# Reshaping a minibinder against the ATP synthase epsilon chain

The target, the ATP synthase epsilon chain from Alphaproteobacteria: MSDTTNLEIVTPSMVLVSEPVEMVVVPGADGQIGALPRHSKVMSTLDRGIVNIYNDSKISSRVMIDGGIVEINENSVVILAERAEKLDKVNKQILEEKLLDLKAQQNDTDPNISSLAAKNSSFLSAVLENIE

The starting binder, 75 residues long: SYTDEEVEEYVEEAIEELEEELEELEEDPGASEEEIKQTKKILKSMKTKKKVLMPRARLLLEYKERRAEEERRNQ

Folding the sequences together gives this model.
């Protein structure tokens, strides 16, 4: 018997994940939060960390996020994140090319551009360290 | 398109629902100490970080509204 909840992980540019899952564990500001079906409404800011997605009684996939919020309800988990990357079945070379572009942007004289690029570069470096 | 007051009500409603759940857990002899402890921790975080939550909660409300509109149009 599989009770599931509907998980969405959304960034400003796309819906990265949208699927039913048996459980998800998120990196809440005060520790990890396990989201099971029929949970009461919970909101938490999310720190940089790994969202572990469970199916078939094991971790079926992992997504790294940074800068977010989660809402957990009885039927759904919605994660909005400023940055998110899947950690499974990714093309490492594409991510490495993105990292080079971000590092070049860190040298921009506009502090808004260089500051954002530094945050994105730091995140993508962490992603690359966690890819299998 | 959500006012600050609407976003605050959204967050406050979630806090109130969780407070009610905590009361039920504390009265339930079958509830685990870990479940009660985790619920208290989350509730404290929501209350103390409410102002940090509000800008992101606004984005949640806006996202959910867009999803609901898409689903109505697709029916």
């Amino acid at each position: 018997m599989s009770d599931t909840t509907n998980l969405e992980i959304v960034t400003p540019s796309m819906v990265l994940v949208s699927e039913p899952v048996e459980m998800v564990v998120v990196p809440g500001a005060d520790g990890q939060i396990g989201a099971l079906p029929r949970h009461s409404k919970v909101m938490s800011t999310l720190d940089r960390g790994i969202v572990n997605i469970y199916n078939d009684s094991k971790i079926s996939s992992r997504v790294m996020i940074d800068g977010g919020i989660v809402e957990i309800n009885e039927n759904s988990v919605v994660i909005l994140a400023e940055r998110a990357e899947k950690l499974d079945k990714v093309n490492k070379q594409i991510l490495e090319e993105k990292l080079l572009d971000l590092k070049a942007q860190q040298n921009d004289t506009d502090p808004n551009i260089s500051s954002l690029a530094a945050k994105n570069s730091s995140f993508l470096s962490a992603v690359l360290e966690n890819i299998e | 398109s959500y006012t600050d007051e609407e976003v605050e009500e959204y967050v406050e409603e979630a806090i109130e629902e969780l407070e009610e759940e905590l009361e039920e857990l504390e009265e339930d002899p079958g509830a685990s100490e870990e479940e009660i402890k985790q619920t208290k921790k989350i509730l404290k975080s929501m209350k103390t970080k409410k102002k940090v939550l509000m800008p992101r909660a606004r984005l949640l409300l806006e996202y959910k509204e867009r999803r609901a509109e898409e689903e109505r149009r697709n029916q």

The site lay mostly on target strands, with loops contributing D30 and the stretch from H39 to K41. Its nonpolar side chains included V10, V42, M43, I69, V78 and L80, accompanied by acidic E8, D30 and E71. The binder's first helix lay along target S40 to M43, while its second stretched from target D30 past I69 to E8.

All structures and binding effects described here were computed, not measured. Each round modified the working design, meaning the best one so far, and was compared with it.

## Round 1: V11->D, E17->I, E21->H

On this prediction, V11->D, E17->I and E21->H together would make binding much weaker. In the first helix, V11 had grazed target M43, E17 had grazed target K41, and E21 had hydrogen-bonded to target S40. The variant could not be placed reliably on the target, so its contacts were unknown and no single change could be blamed. The starting binder remained the working design.

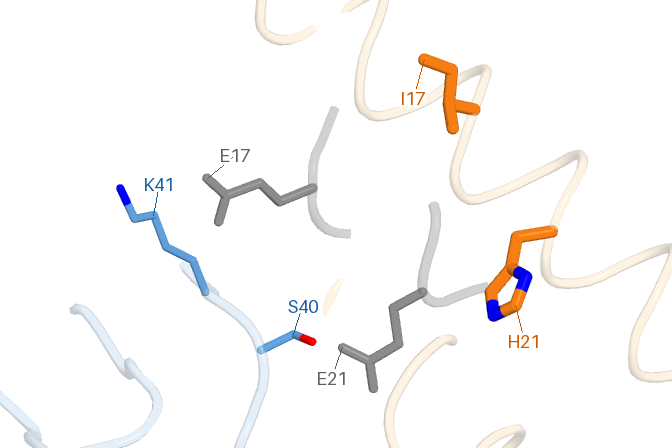
Binder changes E21->H and E17->I near target S40 and K41, overlaid on the earlier design's pose, with old side chains gray, new ones orange and target residues blue. Throughout, dashed lines are the polar contacts of just the one model drawn; the discussion ignores those that don't recur across predictions.

## Round 2: L18->I

With L18->I, the binder was expected to bind less tightly. Leucine at this first-helix position had packed against target V42, whereas isoleucine rested on target K41. Isoleucine branches closer to the backbone, which may have cost it the reach to its nonpolar partner. L18 stayed.

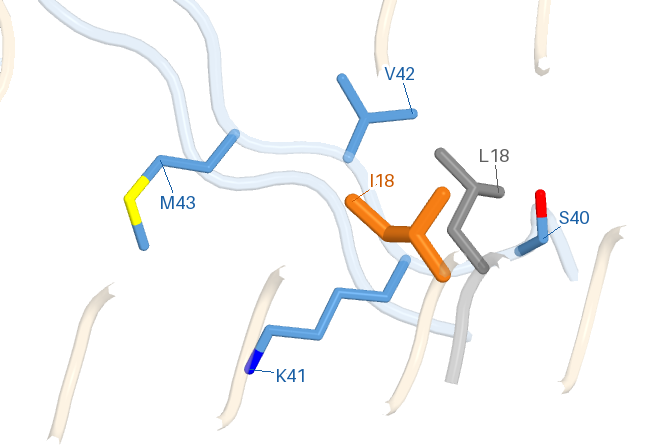
Binder change L18->I beside target S40, K41, V42 and M43.

## Round 3: L59->N

The predicted effect of L59->N on binding was a gain. This second-helix position only brushed target L80, both before and after, so the contacts did not explain the result. A small polar residue may simply have suited the edge of the interface. N59 entered the working design.

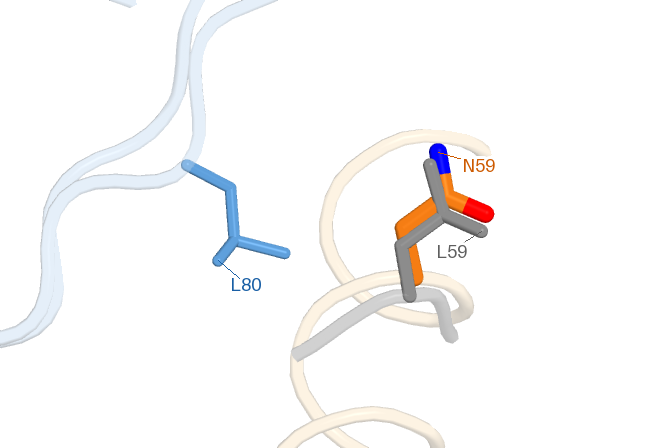
Binder change L59->N near target L80.

## Round 4: N59->R

The binder with N59->R was predicted to be a weaker hit than the working design. The longer arginine came within reach of target G67, A81 and E82 as well as L80, but touched them only lightly and formed no salt bridge. Elsewhere, binder L18 lost its packing on target V42. The extra length apparently bought nothing useful, and N59 was retained.

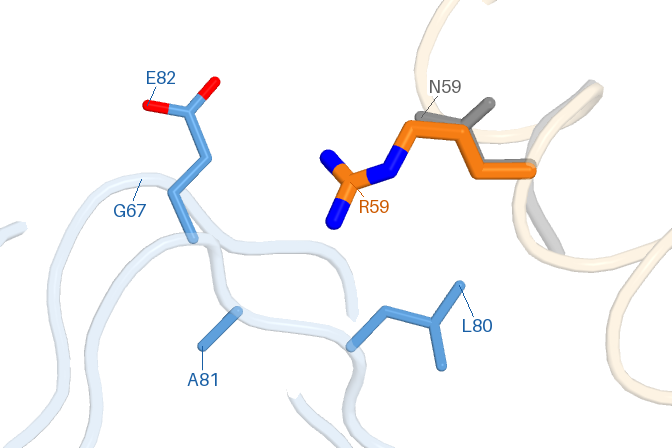
Binder change N59->R with target G67, L80, A81 and E82.

## Round 5: K41->E, L60->K, Y63->W

When K41->E, L60->K and Y63->W were modeled together, the complex was strongly destabilized, and no dependable binding arrangement emerged. Binder K41 had hydrogen-bonded to the backbone of target D30. L60 and Y63 had covered target V78 and L80, with Y63 also hydrogen-bonding to target E8.

An acid near D30, a charge on a nonpolar patch and a bulkier ring were all plausible liabilities, but their effects could not be separated. None was kept.

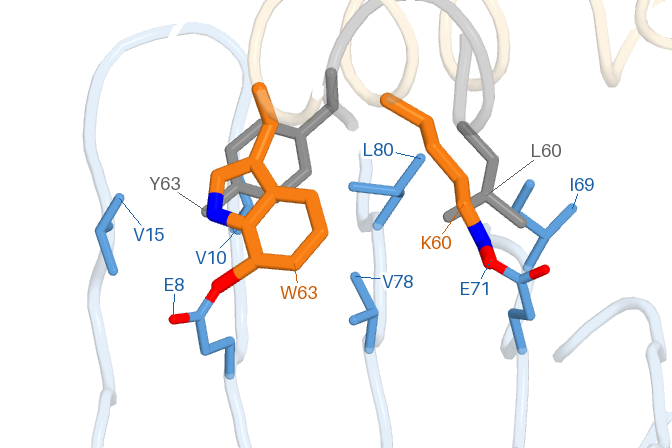
Binder changes Y63->W and L60->K with target E8, V10, V15, I69, E71, V78 and L80.

## Round 6: A57->N

A57->N, applied to this binder, yielded a far looser predicted binder with no trustworthy placement on the target. The second-helix alanine had only just touched target M43 and I69. Light contact need not mean spare room, and a larger polar group probably fitted poorly beside these nonpolar side chains. A57 stayed.

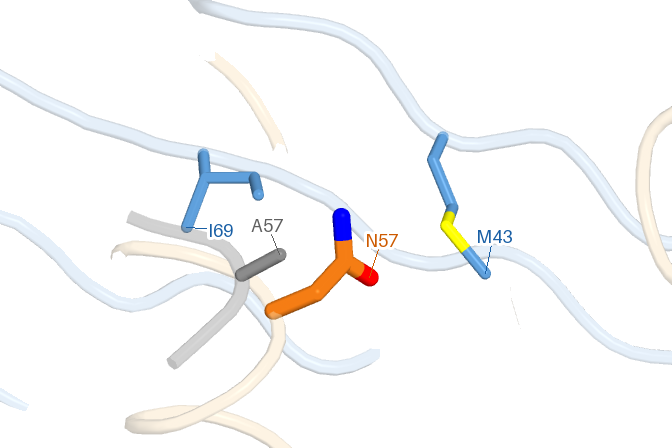
Binder change A57->N beside target M43 and I69.

## Round 7: L53->N

On this prediction, L53->N would weaken binding greatly. From the second helix, leucine had packed against target M43, S44, T45 and I69. Asparagine replaced all that with a hydrogen bond to T45, while binder R56 shifted its packing from target T45 to G68. The new bond seemed a poor substitute for covering nonpolar surface, and L53 was retained.

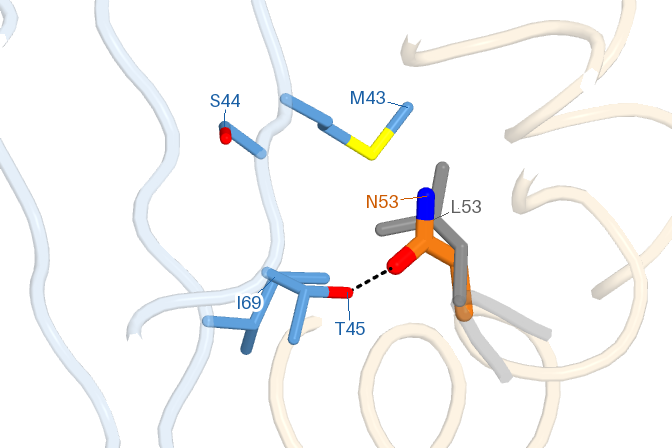
Binder change L53->N with target M43, S44, T45 and I69.

## Round 8: V11->M, E21->K, E24->D

With V11->M, E21->K and E24->D in its first helix, the binder was expected to bind much less tightly. M11 packed more fully on target M43 than valine had, although binder L53 lost contact with that methionine. Position 24 had no steady partner in either form.

In the working design, E21 had formed a salt bridge with target R38, packed on H39 and hydrogen-bonded to S40. K21 merely rested against S40. The charge reversal was a likely culprit, though it was not tested alone, and the set was dropped.

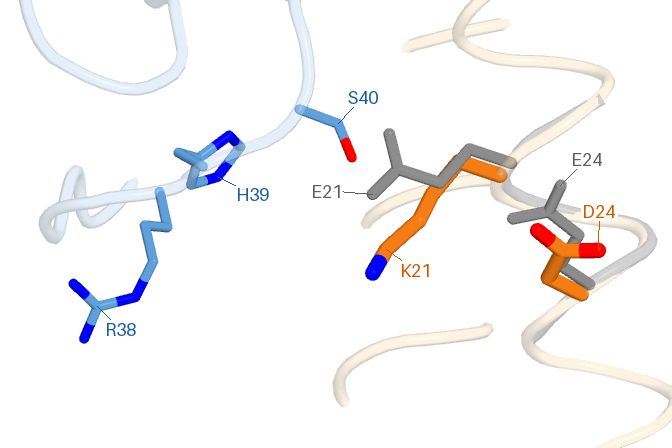
Binder changes E21->K and E24->D with target R38, H39 and S40.

## Round 9: A14->L, E17->D, R67->K

The computed binding call for A14->L, E17->D and R67->K was a gain. In the first helix, L14 packed on target K41 and M43, which alanine had barely reached, while D17 withdrew from glancing contacts with target S40 and K41. In the second, K67 preserved the salt bridge to target E8 and added packing against it.

Elsewhere, binder Q38 gained packing on target I33 and hydrogen bonds to H39 and the G34 backbone, while binder L53 and R56 lost contact with target M43 and T45, respectively. Better filling by leucine may have helped, but the credit belonged to the set. All three changes joined the working design.

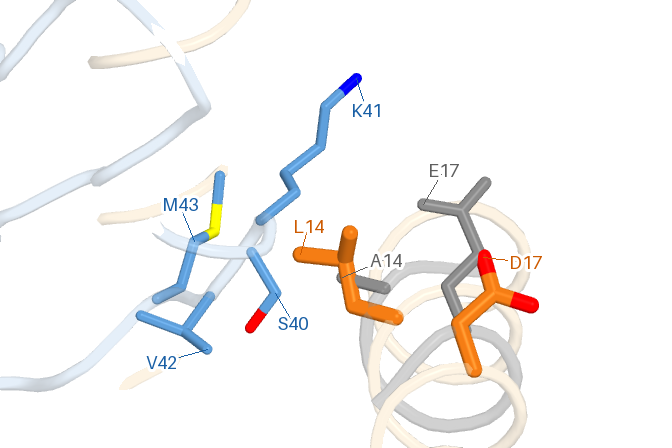
Binder changes A14->L and E17->D with target S40, K41, V42 and M43.

## Round 10: K44->R, L53->K, R56->E

The binder with K44->R, L53->K and R56->E was a much weaker predicted hit than the working design. R44 turned a light touch on target D30 into a salt bridge, but K53 lost leucine's packing on target S44 and I69. E56 gave up arginine's hydrogen bond to the target G68 backbone and brought negative charge near target E82. Binder Q38 also lost its contacts.

Lost packing and charge repulsion probably outweighed the new bridge. The working design stood.

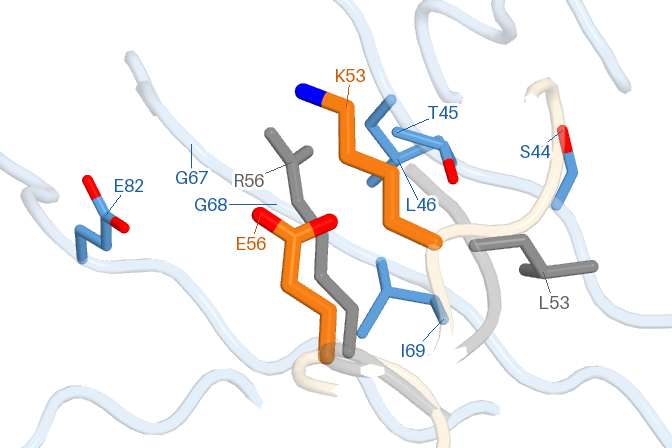
Binder changes R56->E and L53->K with target S44, T45, L46, G67, G68, I69 and E82.

## Round 11: Y10->F, Q38->W, M46->Y

When Y10->F, Q38->W and M46->Y were modeled, the complex was greatly destabilized. F10 still packed on target M43 but lacked the hydroxyl that had bonded to target E71. W38 packed on target I33 and V42, forfeiting the hydrogen bonds to G34 and H39. Y46 kept the packing on target M43 and added a hydrogen bond to its backbone.

Elsewhere, binder L18 lost target V42, binder K41 lost target G31 and Q32, and binder K64 approached the like-charged target K41. The larger rings may have shifted the fit. None of the changes was adopted.

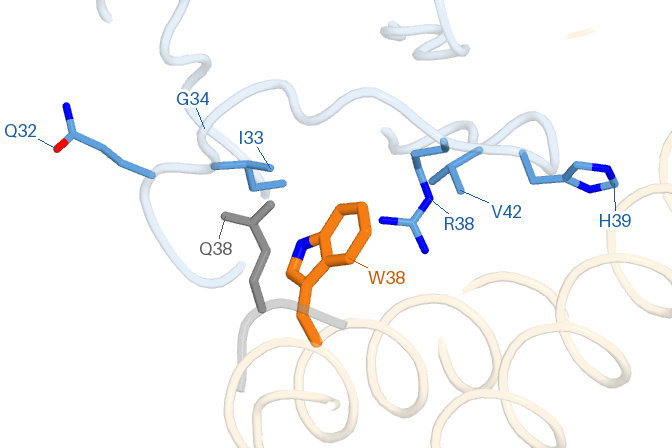
Binder change Q38->W with target Q32, I33, G34, R38, H39 and V42.

## Round 12: A57->G

A57->G yielded a looser binder in the prediction. Alanine by now packed on target M43, whereas glycine only skimmed M43 and I69. Binder M46, L53 and L60 gained contacts, but L14 lost target M43 and Q38 lost target I33 and G34.

Together with round 6, this suggested a space suited to a methyl group. Glycine's flexibility may also have weakened the helix. A57 stayed.

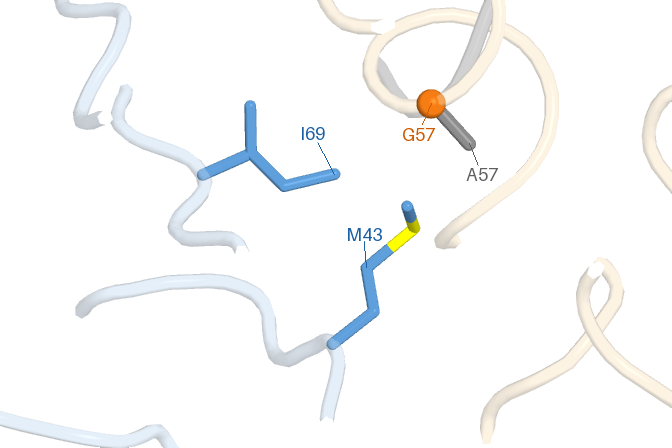
Binder change A57->G beside target M43 and I69.

## Round 13: L18->F, Q38->F, L53->S

On this prediction, L18->F, Q38->F and L53->S would make binding far weaker. The variant found no convincing position on the target. L18 had packed on target V42, Q38 had hydrogen-bonded to target G34 and H39, and L53 had covered target S44, T45 and I69. A small polar residue at 53 echoed round 7, but either phenylalanine could have contributed. The set was discarded.

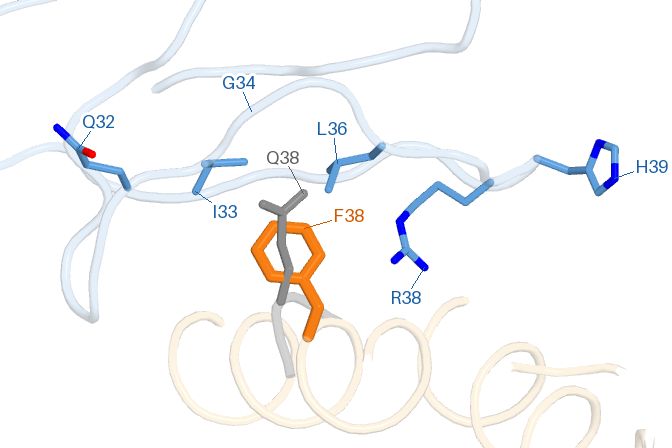
Binder change Q38->F with target Q32, I33, G34, L36, R38 and H39.

## Round 14: E21->D, L53->S, A57->W

With E21->D, L53->S and A57->W, the binder was expected to bind far less tightly, and its placement was again unreliable. Aspartate shortened the side chain that had bonded to target S40, serine removed the bulk that had covered target I69, and tryptophan put a large ring where alanine had met target M43. Each could have disturbed the fit, and the working design was unchanged.

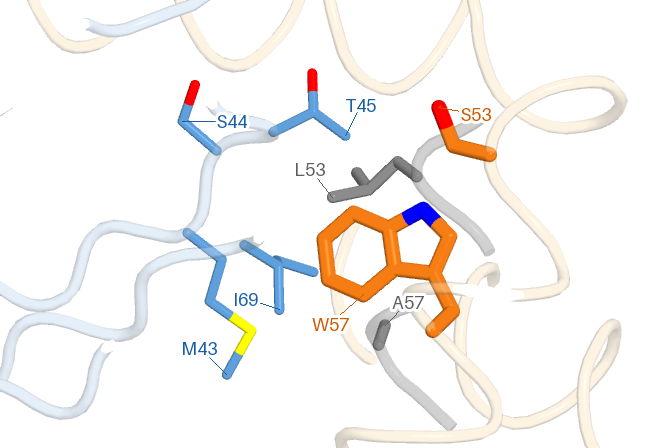
Binder changes A57->W and L53->S with target M43, S44, T45 and I69.

## Round 15: Y63->F

The predicted call for Y63->F was a loss of binding strength. Phenylalanine preserved the ring's packing on target V10, V78 and L80, but lost both the hydrogen bond and the packing with target E8. Since only a hydroxyl had been removed, the result pointed to the value of that polar link. Y63 was retained.

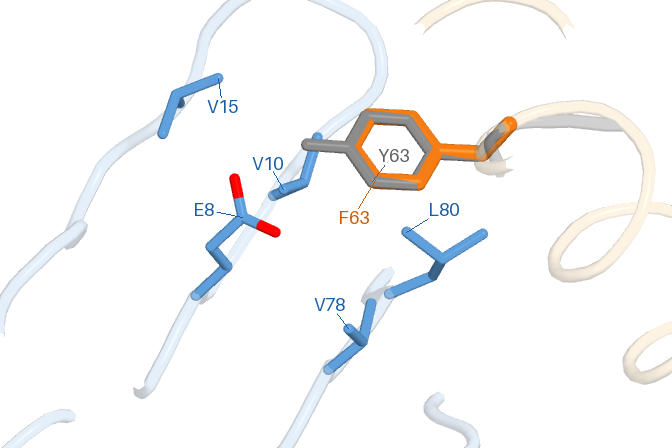
Binder change Y63->F with target E8, V10, V15, V78 and L80.

## Round 16: Q38->N, R56->L, K67->R

The binder with Q38->N, R56->L and K67->R was predicted to be a far weaker hit. The shorter N38 made none of glutamine's steady contacts. L56 still packed on target I69 but lost G67 and the hydrogen bond to the G68 backbone. R67 maintained the salt bridge to target E8, without lysine's packing. Binder K41 and V52 also lost contact with target G31 and T45, respectively.

The missing hydrogen bonds offered a plausible explanation, though no change was isolated. None was carried forward.

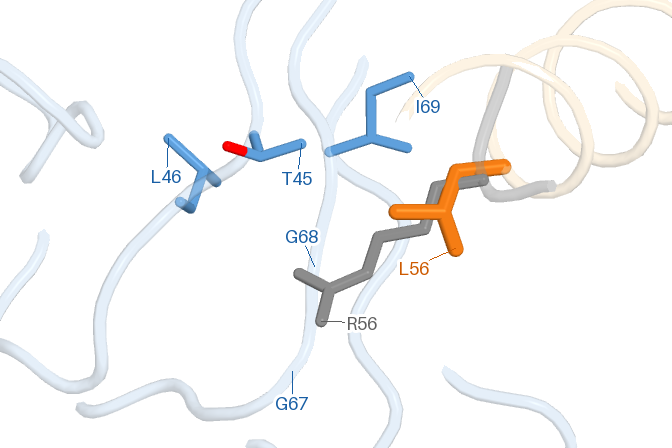
Binder change R56->L with target T45, L46, G67, G68 and I69.

## Round 17: K40->R, K41->R, E62->N

When K40->R, K41->R and E62->N were modeled in the second helix, the complex was stabilized. Binder positions 40 and 62 had no steady target contact before or after. R41 kept the hydrogen bond to the target Q32 backbone but lost lysine's packing on target D30 and G31.

The changed residues' own contacts did not explain the gain. A subtle repositioning may have helped, since binder L60 gained packing on target V70 and L61 on target M43. All three changes were kept.

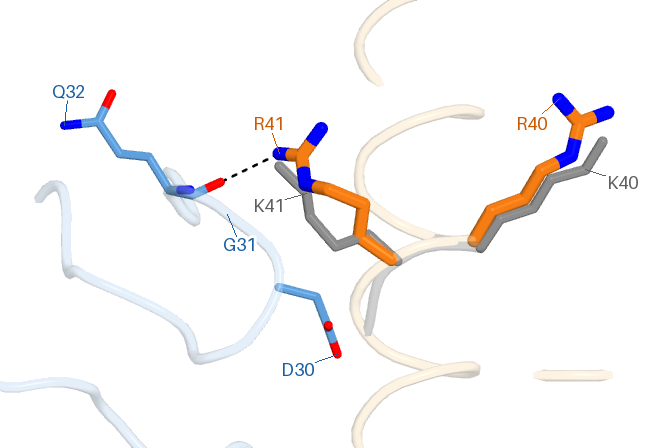
Binder changes K41->R and K40->R with target D30, G31 and Q32.

## What the target wants from a binder

The best design overall combined A14->L, E17->D, K40->R, K41->R, L59->N, E62->N and R67->K. It was predicted to bind far better than the start, with a confidently modeled interface.

Its sequence: SYTDEEVEEYVEELIEDLEEELEELEEDPGASEEEIKQTRRILKSMKTKKKVLMPRARNLLNYKERKAEEERRNQ

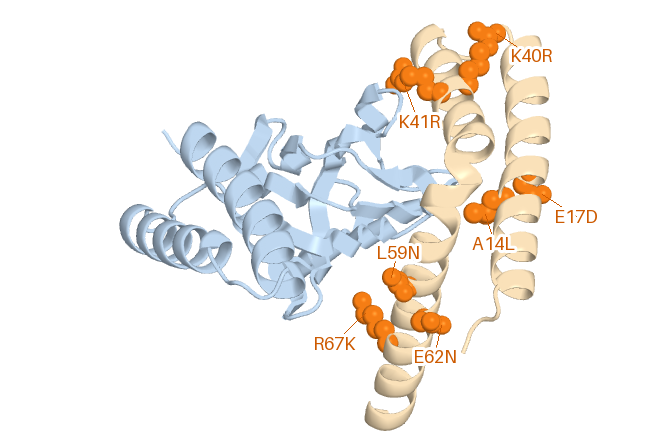
The whole final complex, with the target pale blue, the binder pale orange and side chains that differ from the start as orange spheres.

The predictions favored well-fitted nonpolar packing. Single changes supported binder L18 against target V42, L53 against T45 and I69, and a small A57 against M43. Binder L14, M46 and L61 also covered target M43, while L60 covered target I69, V78 and L80. Position 63 did best with tyrosine, whose ring packed while its hydroxyl reached target E8. At peripheral position 59, asparagine was preferred to leucine or arginine.

Polar contacts completed the interface, although their individual worth was less certain. Binder K49, K64 and K67 offered positive charges to target D30, E71 and E8, respectively. Binder Y10 hydrogen-bonded to target E71 and E21 to target S40, while the long side chains of Q38, R41 and R56 reached the target backbone.

The predictions argued against polar residues at binder position 53, isoleucine at 18, shrinking or enlarging A57, and removing the hydroxyl of Y63. On the evidence of combined changes only, they also discouraged charge reversals at 21, 41 and 56, a charge at 60, and aromatic or shorter replacements for Q38.